# Mutating a minibinder against a bacterial C_GCAxxG_C_C family protein

Target sequence: MSFKDYLGIKDSLIPRLATGFGGGIGRKGSLCGAFTGSIMAIGMKIGRTDPKDKEAVAKVYGKCREFWDQFEKEFGSNVCYNITGFHLDNEEERQKWLASGGMEKCAAIVEKTAQMLCDFFNEIK

Starting binder: MIKSKLFREALEEASKESPEYYEIYQKIENGKDEELTKEQLELLADFFIDYFMPIYIIHAAINN

All structures and binding effects described here are predicted by computation, and none was measured in a laboratory.

## Ile55Phe and Ile57Pro

What happens when two isoleucines in the binder's third helix become phenylalanine and proline?

Result: The calculation favors this mutant, which becomes the parent. Phe55 keeps target Pro15 and exchanges Leu7 and Ala18 for Tyr6 and Ile14. Pro57 stays against target Ala34 and Thr113, adds Val110, and gives up Gly37, Ala114 and Leu117. Either mutation could supply the gain.

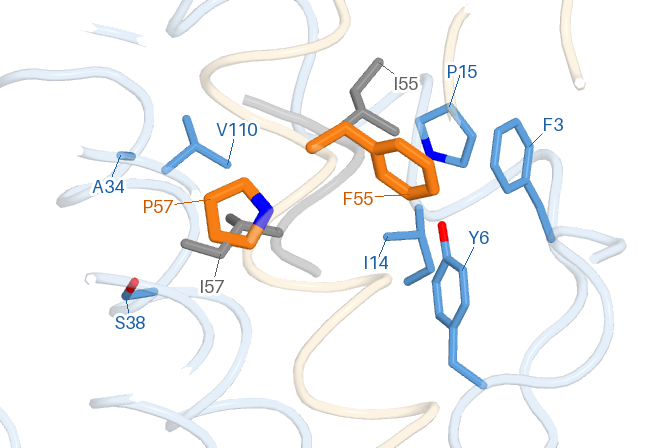
Ile57Pro and Ile55Phe, with old side chains gray, new ones orange, and target residues including Tyr6, Ile14 and Ala34 blue. Each close-up shows one of several predicted models, with close polar atoms joined by dashes; the text goes by what most predictions agree on, which may be fewer bonds.

## Met53Glu

Does an acid suit position 53 of the binder's third helix?

Result: The mutant is expected to be a stronger binder and is carried forward. Met53 lay against target Cys106 and Val110. Glu53 keeps Val110 and hydrogen-bonds to the backbone of target Gly23 and Gly33. Glycine leaves its backbone accessible, which probably suits a carboxylate.

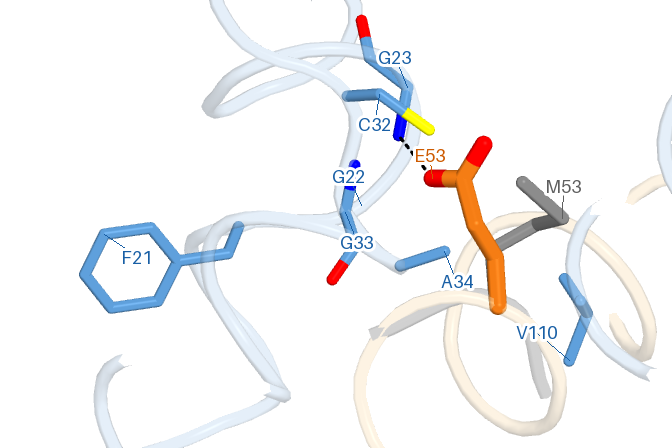
Met53Glu beside target Gly23, Gly33 and Val110.

## Tyr51Met and Glu53Asn

How do methionine at 51 and asparagine at 53 fare in the same helix?

Result: The predicted effect is negative. Met51 still touches target Phe3 and Tyr6 but lacks tyrosine's hydrogen bond to the Phe3 backbone. The shorter, neutral Asn53 bonds to target Gly33 but not Gly23. Either missing bond may matter.

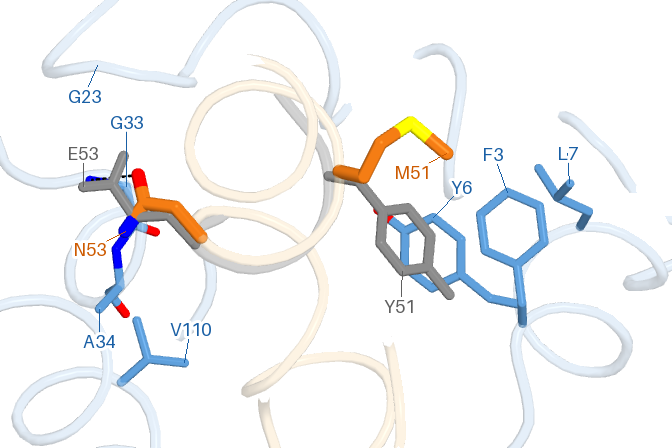
Glu53Asn and Tyr51Met with target Phe3, Tyr6, Gly23 and Gly33.

## Ile49Gly and Glu53Val

What if the third helix takes glycine at 49 and valine at 53?

Result: This mutant is far inferior by the score. Ile49 nestled among target Gly22, Arg27, Leu88 and Trp97, whereas glycine only grazes Gly22 and Gly23. Val53 touches target Gly33, Ala34 and Val110, but its side chain cannot hydrogen-bond. Lost packing and lost bonds probably both contribute.

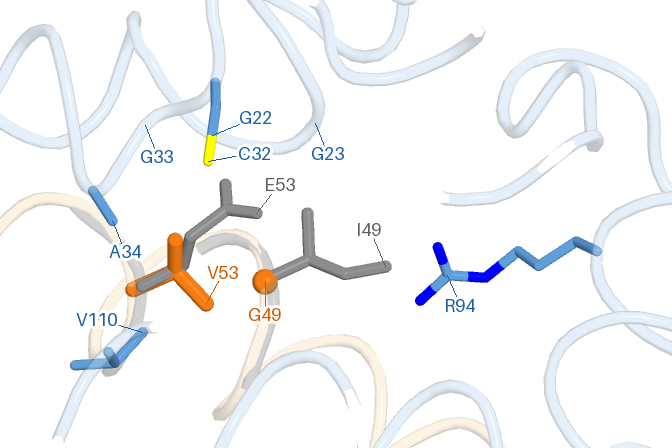
Glu53Val and Ile49Gly near target Gly22, Gly23 and Gly33.

## Phe7Ile and His59Leu

Can aliphatic side chains replace rings in the binder's first and third helices?

Result: The pair is disfavored by the calculation. Ile7 meets target Met103 and Ala107, as Phe7 did. Leu59 adds contact with target Tyr6 but loses histidine's hydrogen bond to the Met1 backbone. These modest changes identify no clear cause.

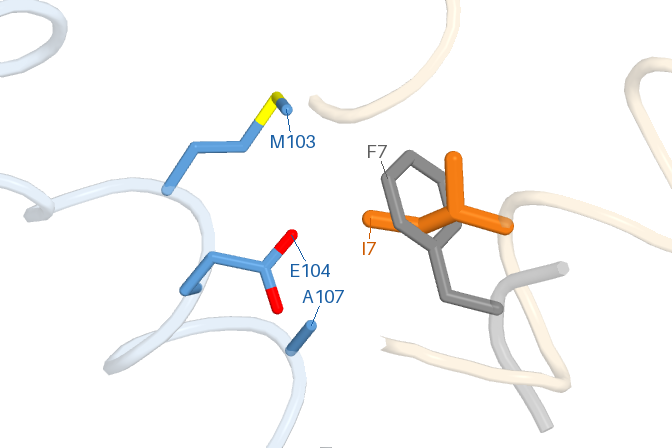
Phe7Ile beside target Met103, Glu104 and Ala107.

## Phe7Tyr, Glu42Ser and Phe52Tyr

What follows from adding hydroxyls to two binder phenylalanines and shortening Glu42 in the third helix?

Result: A weaker binder is expected. The tyrosines retain the old target partners, Met103 and Ala107 for Tyr7 and Val110 for Tyr52. Ser42 loses glutamate's salt bridge to target Arg94 and hydrogen bond to Gln95, a plausible source of the decline.

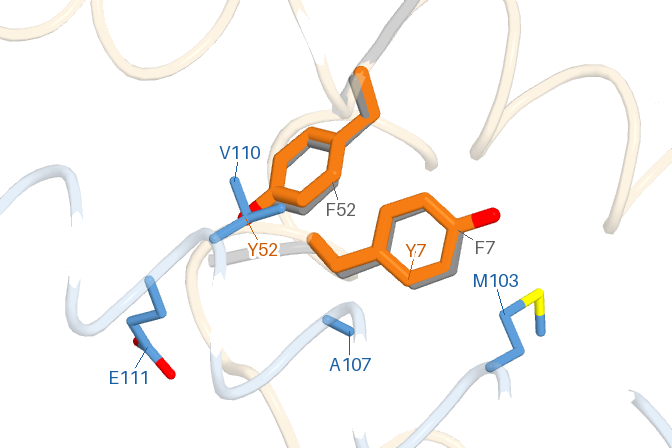
Phe7Tyr and Phe52Tyr with target Met103, Ala107 and Val110.

## Glu42Thr and Phe52Leu

How do threonine and leucine compare at binder positions 42 and 52?

Result: By the score, the mutant is inferior to the parent. Thr42 also forfeits the bonds to target Arg94 and Gln95, while Leu52 loses the ring's contact with target Val110. Glutamate may therefore be useful despite the like charge of nearby target Glu91, though its effect is not isolated.

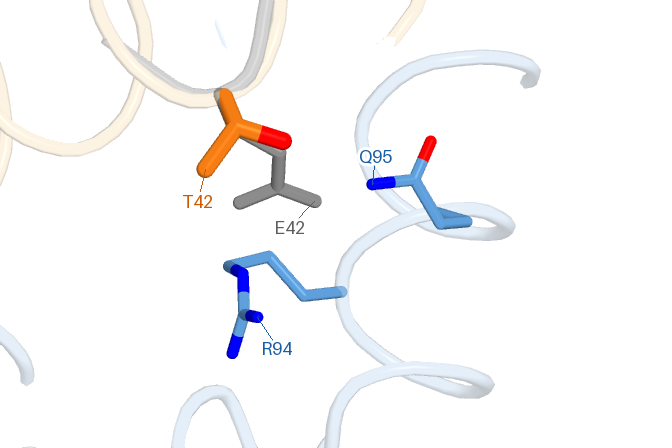
Glu42Thr beside target Arg94 and Gln95.

## Tyr51Gly and Pro57Ile

What if binder position 57 returns to isoleucine while Tyr51 becomes glycine?

Result: The calculation disfavors the combination. Ile57 adds target Gly37, Ser38, Thr113 and Ala114 to proline's contacts. Gly51, however, gives up the packing against target Phe3 and Tyr6 and the bond to the Phe3 backbone. Broader contact at one position does not ensure a better design.

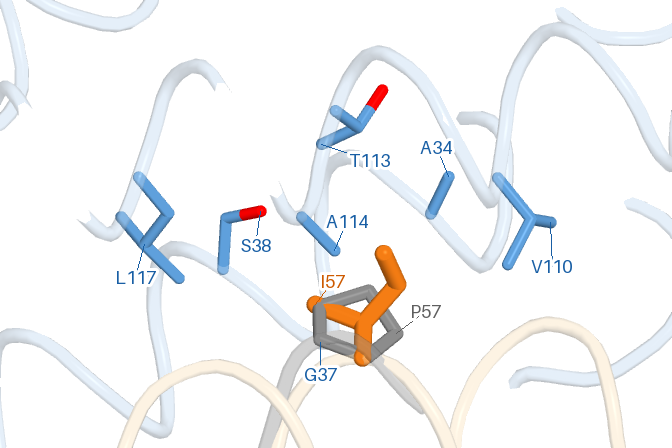
Pro57Ile among target Ala34, Gly37, Ser38 and Ala114.

## Phe47Tyr, Ala60Val and Ile62Leu

What do three conservative mutations along the third helix do together?

Result: The predicted effect is large and positive, and this mutant becomes the parent. Val60 rests on target Ala114, which alanine hardly reached. Leu62 keeps target Met44 and adds Tyr6 and Phe121. Tyr47 leaves target Phe3 and has no consistent partner. Fuller hydrophobic packing near the helix end is a likely explanation, but no single mutation can be credited.

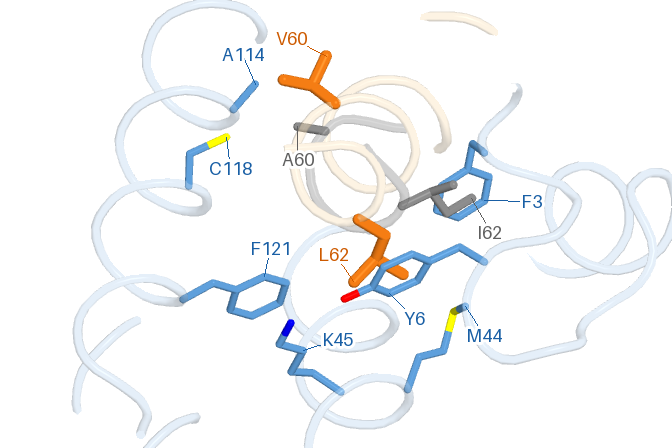
Ile62Leu and Ala60Val with target Tyr6, Met44, Ala114 and Phe121.

## Ala61Asn

Does a polar side chain suit position 61, near the end of that helix?

Result: This mutant is expected to be a weaker binder. Asn61 retains alanine's contacts with target Leu117 and Phe121 and adds hydrogen bonds to the backbone of Ala114 and Cys118. Those bonds may not repay the cost of stripping water from an amide in hydrophobic surroundings.

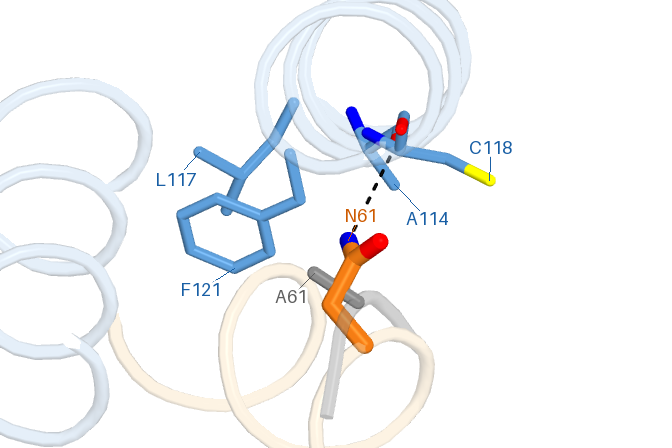
Ala61Asn beside target Ala114, Leu117, Cys118 and Phe121.

## Leu6Phe, Ile49Val and Pro57Glu

How does a new ring in the first helix combine with valine and glutamate in the third?

Result: The calculation strongly disfavors this mutant. Phe6 loses the backbone hydrogen bond to target Glu111, and Val49 no longer reaches target Leu88 or Trp97. Glu57 lies among target Ala34, Gly37, Ser38 and Leu117, probably burying a charge without a counterpart.

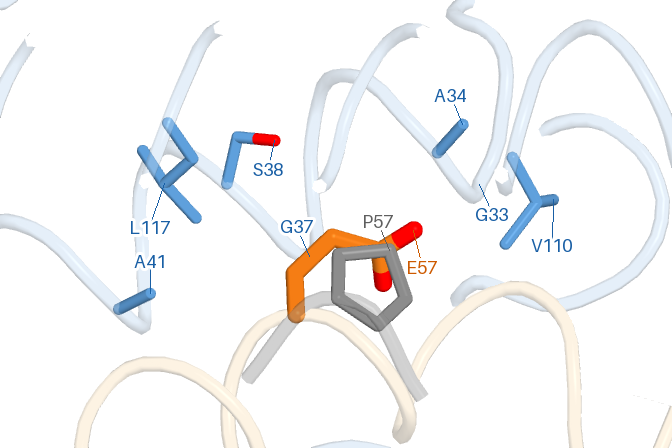
Pro57Glu among target Ala34, Gly37, Ser38 and Leu117.

## Phe52Gln and Val60Ala

What happens when two third-helix positions become less hydrophobic?

Result: A much weaker binder is expected. Gln52 only brushes target Val110, and Ala60 scarcely reaches target Ala114. Binder Phe7 also loses target Met103 and Ala107, suggesting that the loosening spreads to the first helix.

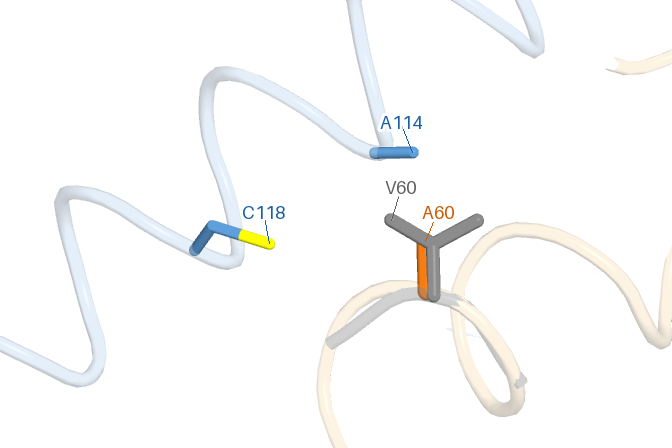
Val60Ala beside target Ala114 and Cys118.

## Leu62Tyr

Can binder position 62 take an aromatic side chain?

Result: The mutant is far inferior by the score. Leucine touched target Tyr6, Met44 and Phe121, but tyrosine keeps only Met44. Farther away, binder Glu53 loses its bond to target Gly33. The larger, more polar ring probably fits poorly and disturbs how the helix sits.

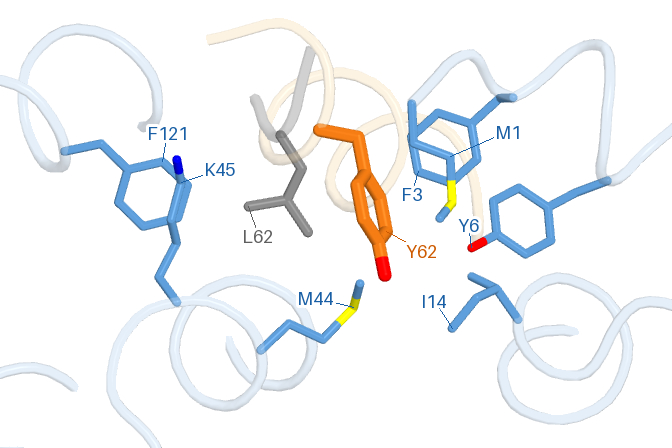
Leu62Tyr with target Tyr6, Met44 and Phe121.

## Ala45Met, Pro57Asn and Ile58Glu

What if the third helix gains a longer side chain at 45 and polar ones at 57 and 58?

Result: The predicted effect is strongly negative. Met45 extends from target Leu98 to Arg94 and Trp97, and Asn57 hydrogen-bonds to target Ala34 and Ser38. Glu58 keeps target Gly37 and Met40 but loses Ile14 and Ala41. A charge in this nonpolar patch may outweigh the added contacts.

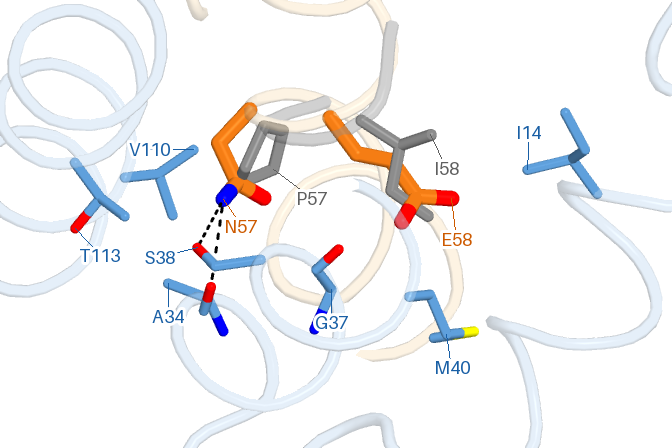
Ile58Glu and Pro57Asn near target Ile14, Ala34, Ser38 and Met40.

## His59Lys

How does lysine compare with histidine at binder position 59?

Result: The score is essentially unchanged, and the parent is retained. Contact moves from target Phe3 to Tyr6, so one aromatic neighbor may simply substitute for another.

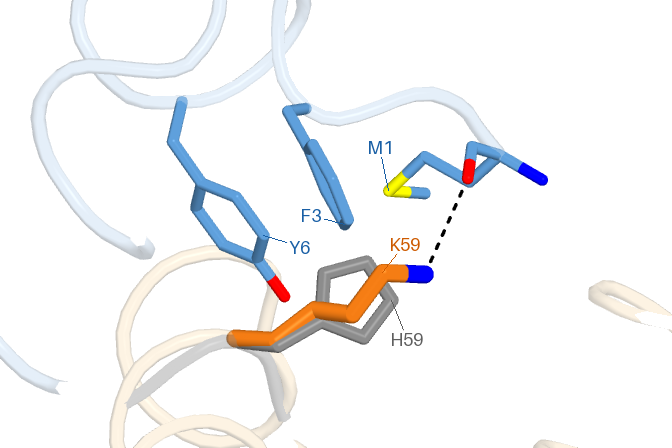
His59Lys beside target Met1, Phe3 and Tyr6.

## Glu53Asp and Pro54Ala

What comes of shrinking two adjacent residues in the third helix?

Result: The predicted effect is about neutral, so the parent stays. Asp53 keeps the hydrogen bond to target Gly23, loses Gly33 and Val110, and forms a backbone bond with Ala34. Ala54 retains target Ala18, Phe21 and Gly33, though not Gly22. An acid that reaches target Gly23 may be the important feature.

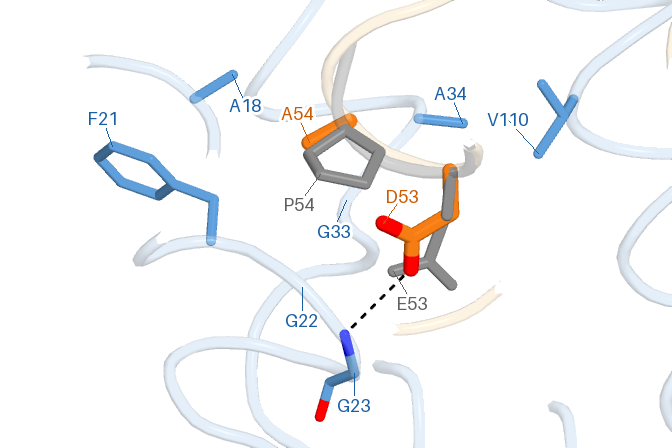
Glu53Asp and Pro54Ala with target Ala18, Phe21, Gly23 and Gly33.

## Phe48Met, Pro54Leu and Asn63Asp

How does the third helix respond to methionine at 48, leucine at 54 and aspartate at 63?

Result: This mutant is heavily disfavored by the calculation. Met48 loses the ring's contacts with target Trp97 and Val110. Leu54 trades target Gly22 for Thr19 and may crowd a site that accommodates proline or alanine. Position 63 has no lasting target contact before or after.

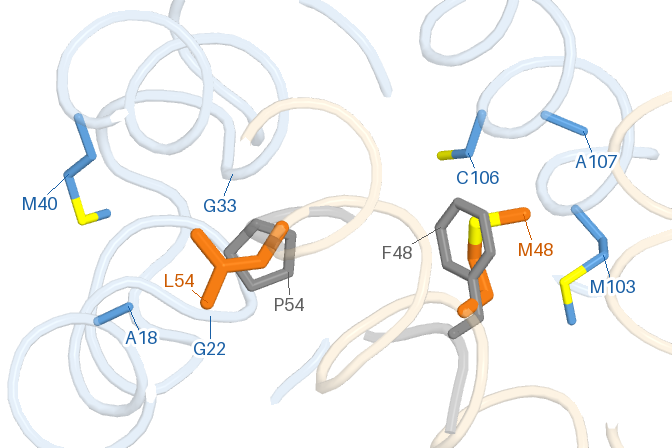
Pro54Leu and Phe48Met near target Ala18, Gly33, Met103 and Cys106.

## Phe7Met, Glu53Asn and Phe55Arg

What if two binder rings become methionine and arginine while Glu53 becomes asparagine?

Result: The mutant is expected to be a far weaker binder. Met7 loses target Met103 and Ala107, and Asn53 again lacks the bond to target Gly23. Arg55 hydrogen-bonds to target Pro15 and Thr19 but leaves Phe3 and Ile14. The binder also shifts on the target, making the causes hard to separate.

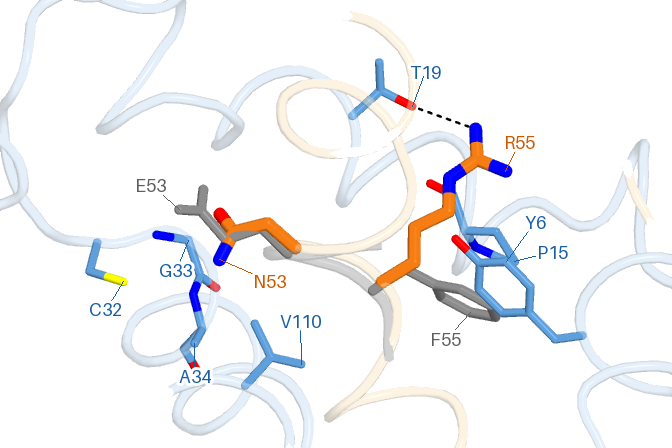
Glu53Asn and Phe55Arg with target Pro15, Thr19 and Gly33.

## The final design

The best design is the last parent, which is far superior to the start by the score. It carries Phe47Tyr, Met53Glu, Ile55Phe, Ile57Pro, Ala60Val and Ile62Leu, and its interface is predicted with confidence.

Final binder: MIKSKLFREALEEASKESPEYYEIYQKIENGKDEELTKEQLELLADYFIDYFEPFYPIHVALNN

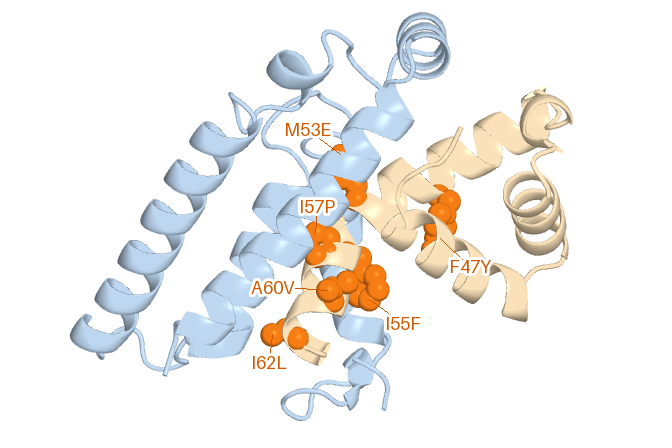
The final complex, with the target pale blue, the binder pale orange and side chains that differ from the start as orange spheres.

## What this target wants from a binder

The predictions favor a largely hydrophobic third helix with an acid at position 53, bonded to the target backbone at Gly23. Single mutations support glutamate over methionine at 53, alanine over asparagine at 61, and leucine over tyrosine at 62, while 59 accepts histidine or lysine.

The other preferences are inferred from combined mutations and modelled contacts. They point to phenylalanine at binder positions 7, 48, 52 and 55, isoleucine at 49 and 58, proline or alanine at 54, proline at 57 and valine at 60. Binder acids supply the salt bridges, Glu42 to target Arg94, and Asp46 and Asp50 to target Arg27.

The calculation disfavors designs that trim the large hydrophobic side chains, place polar or charged groups at binder positions 55, 57, 58 or 61, or add bulk at 54 or 62. Extra hydrogen bonds alone do not ensure stronger predicted binding, especially where the target surface is mostly nonpolar.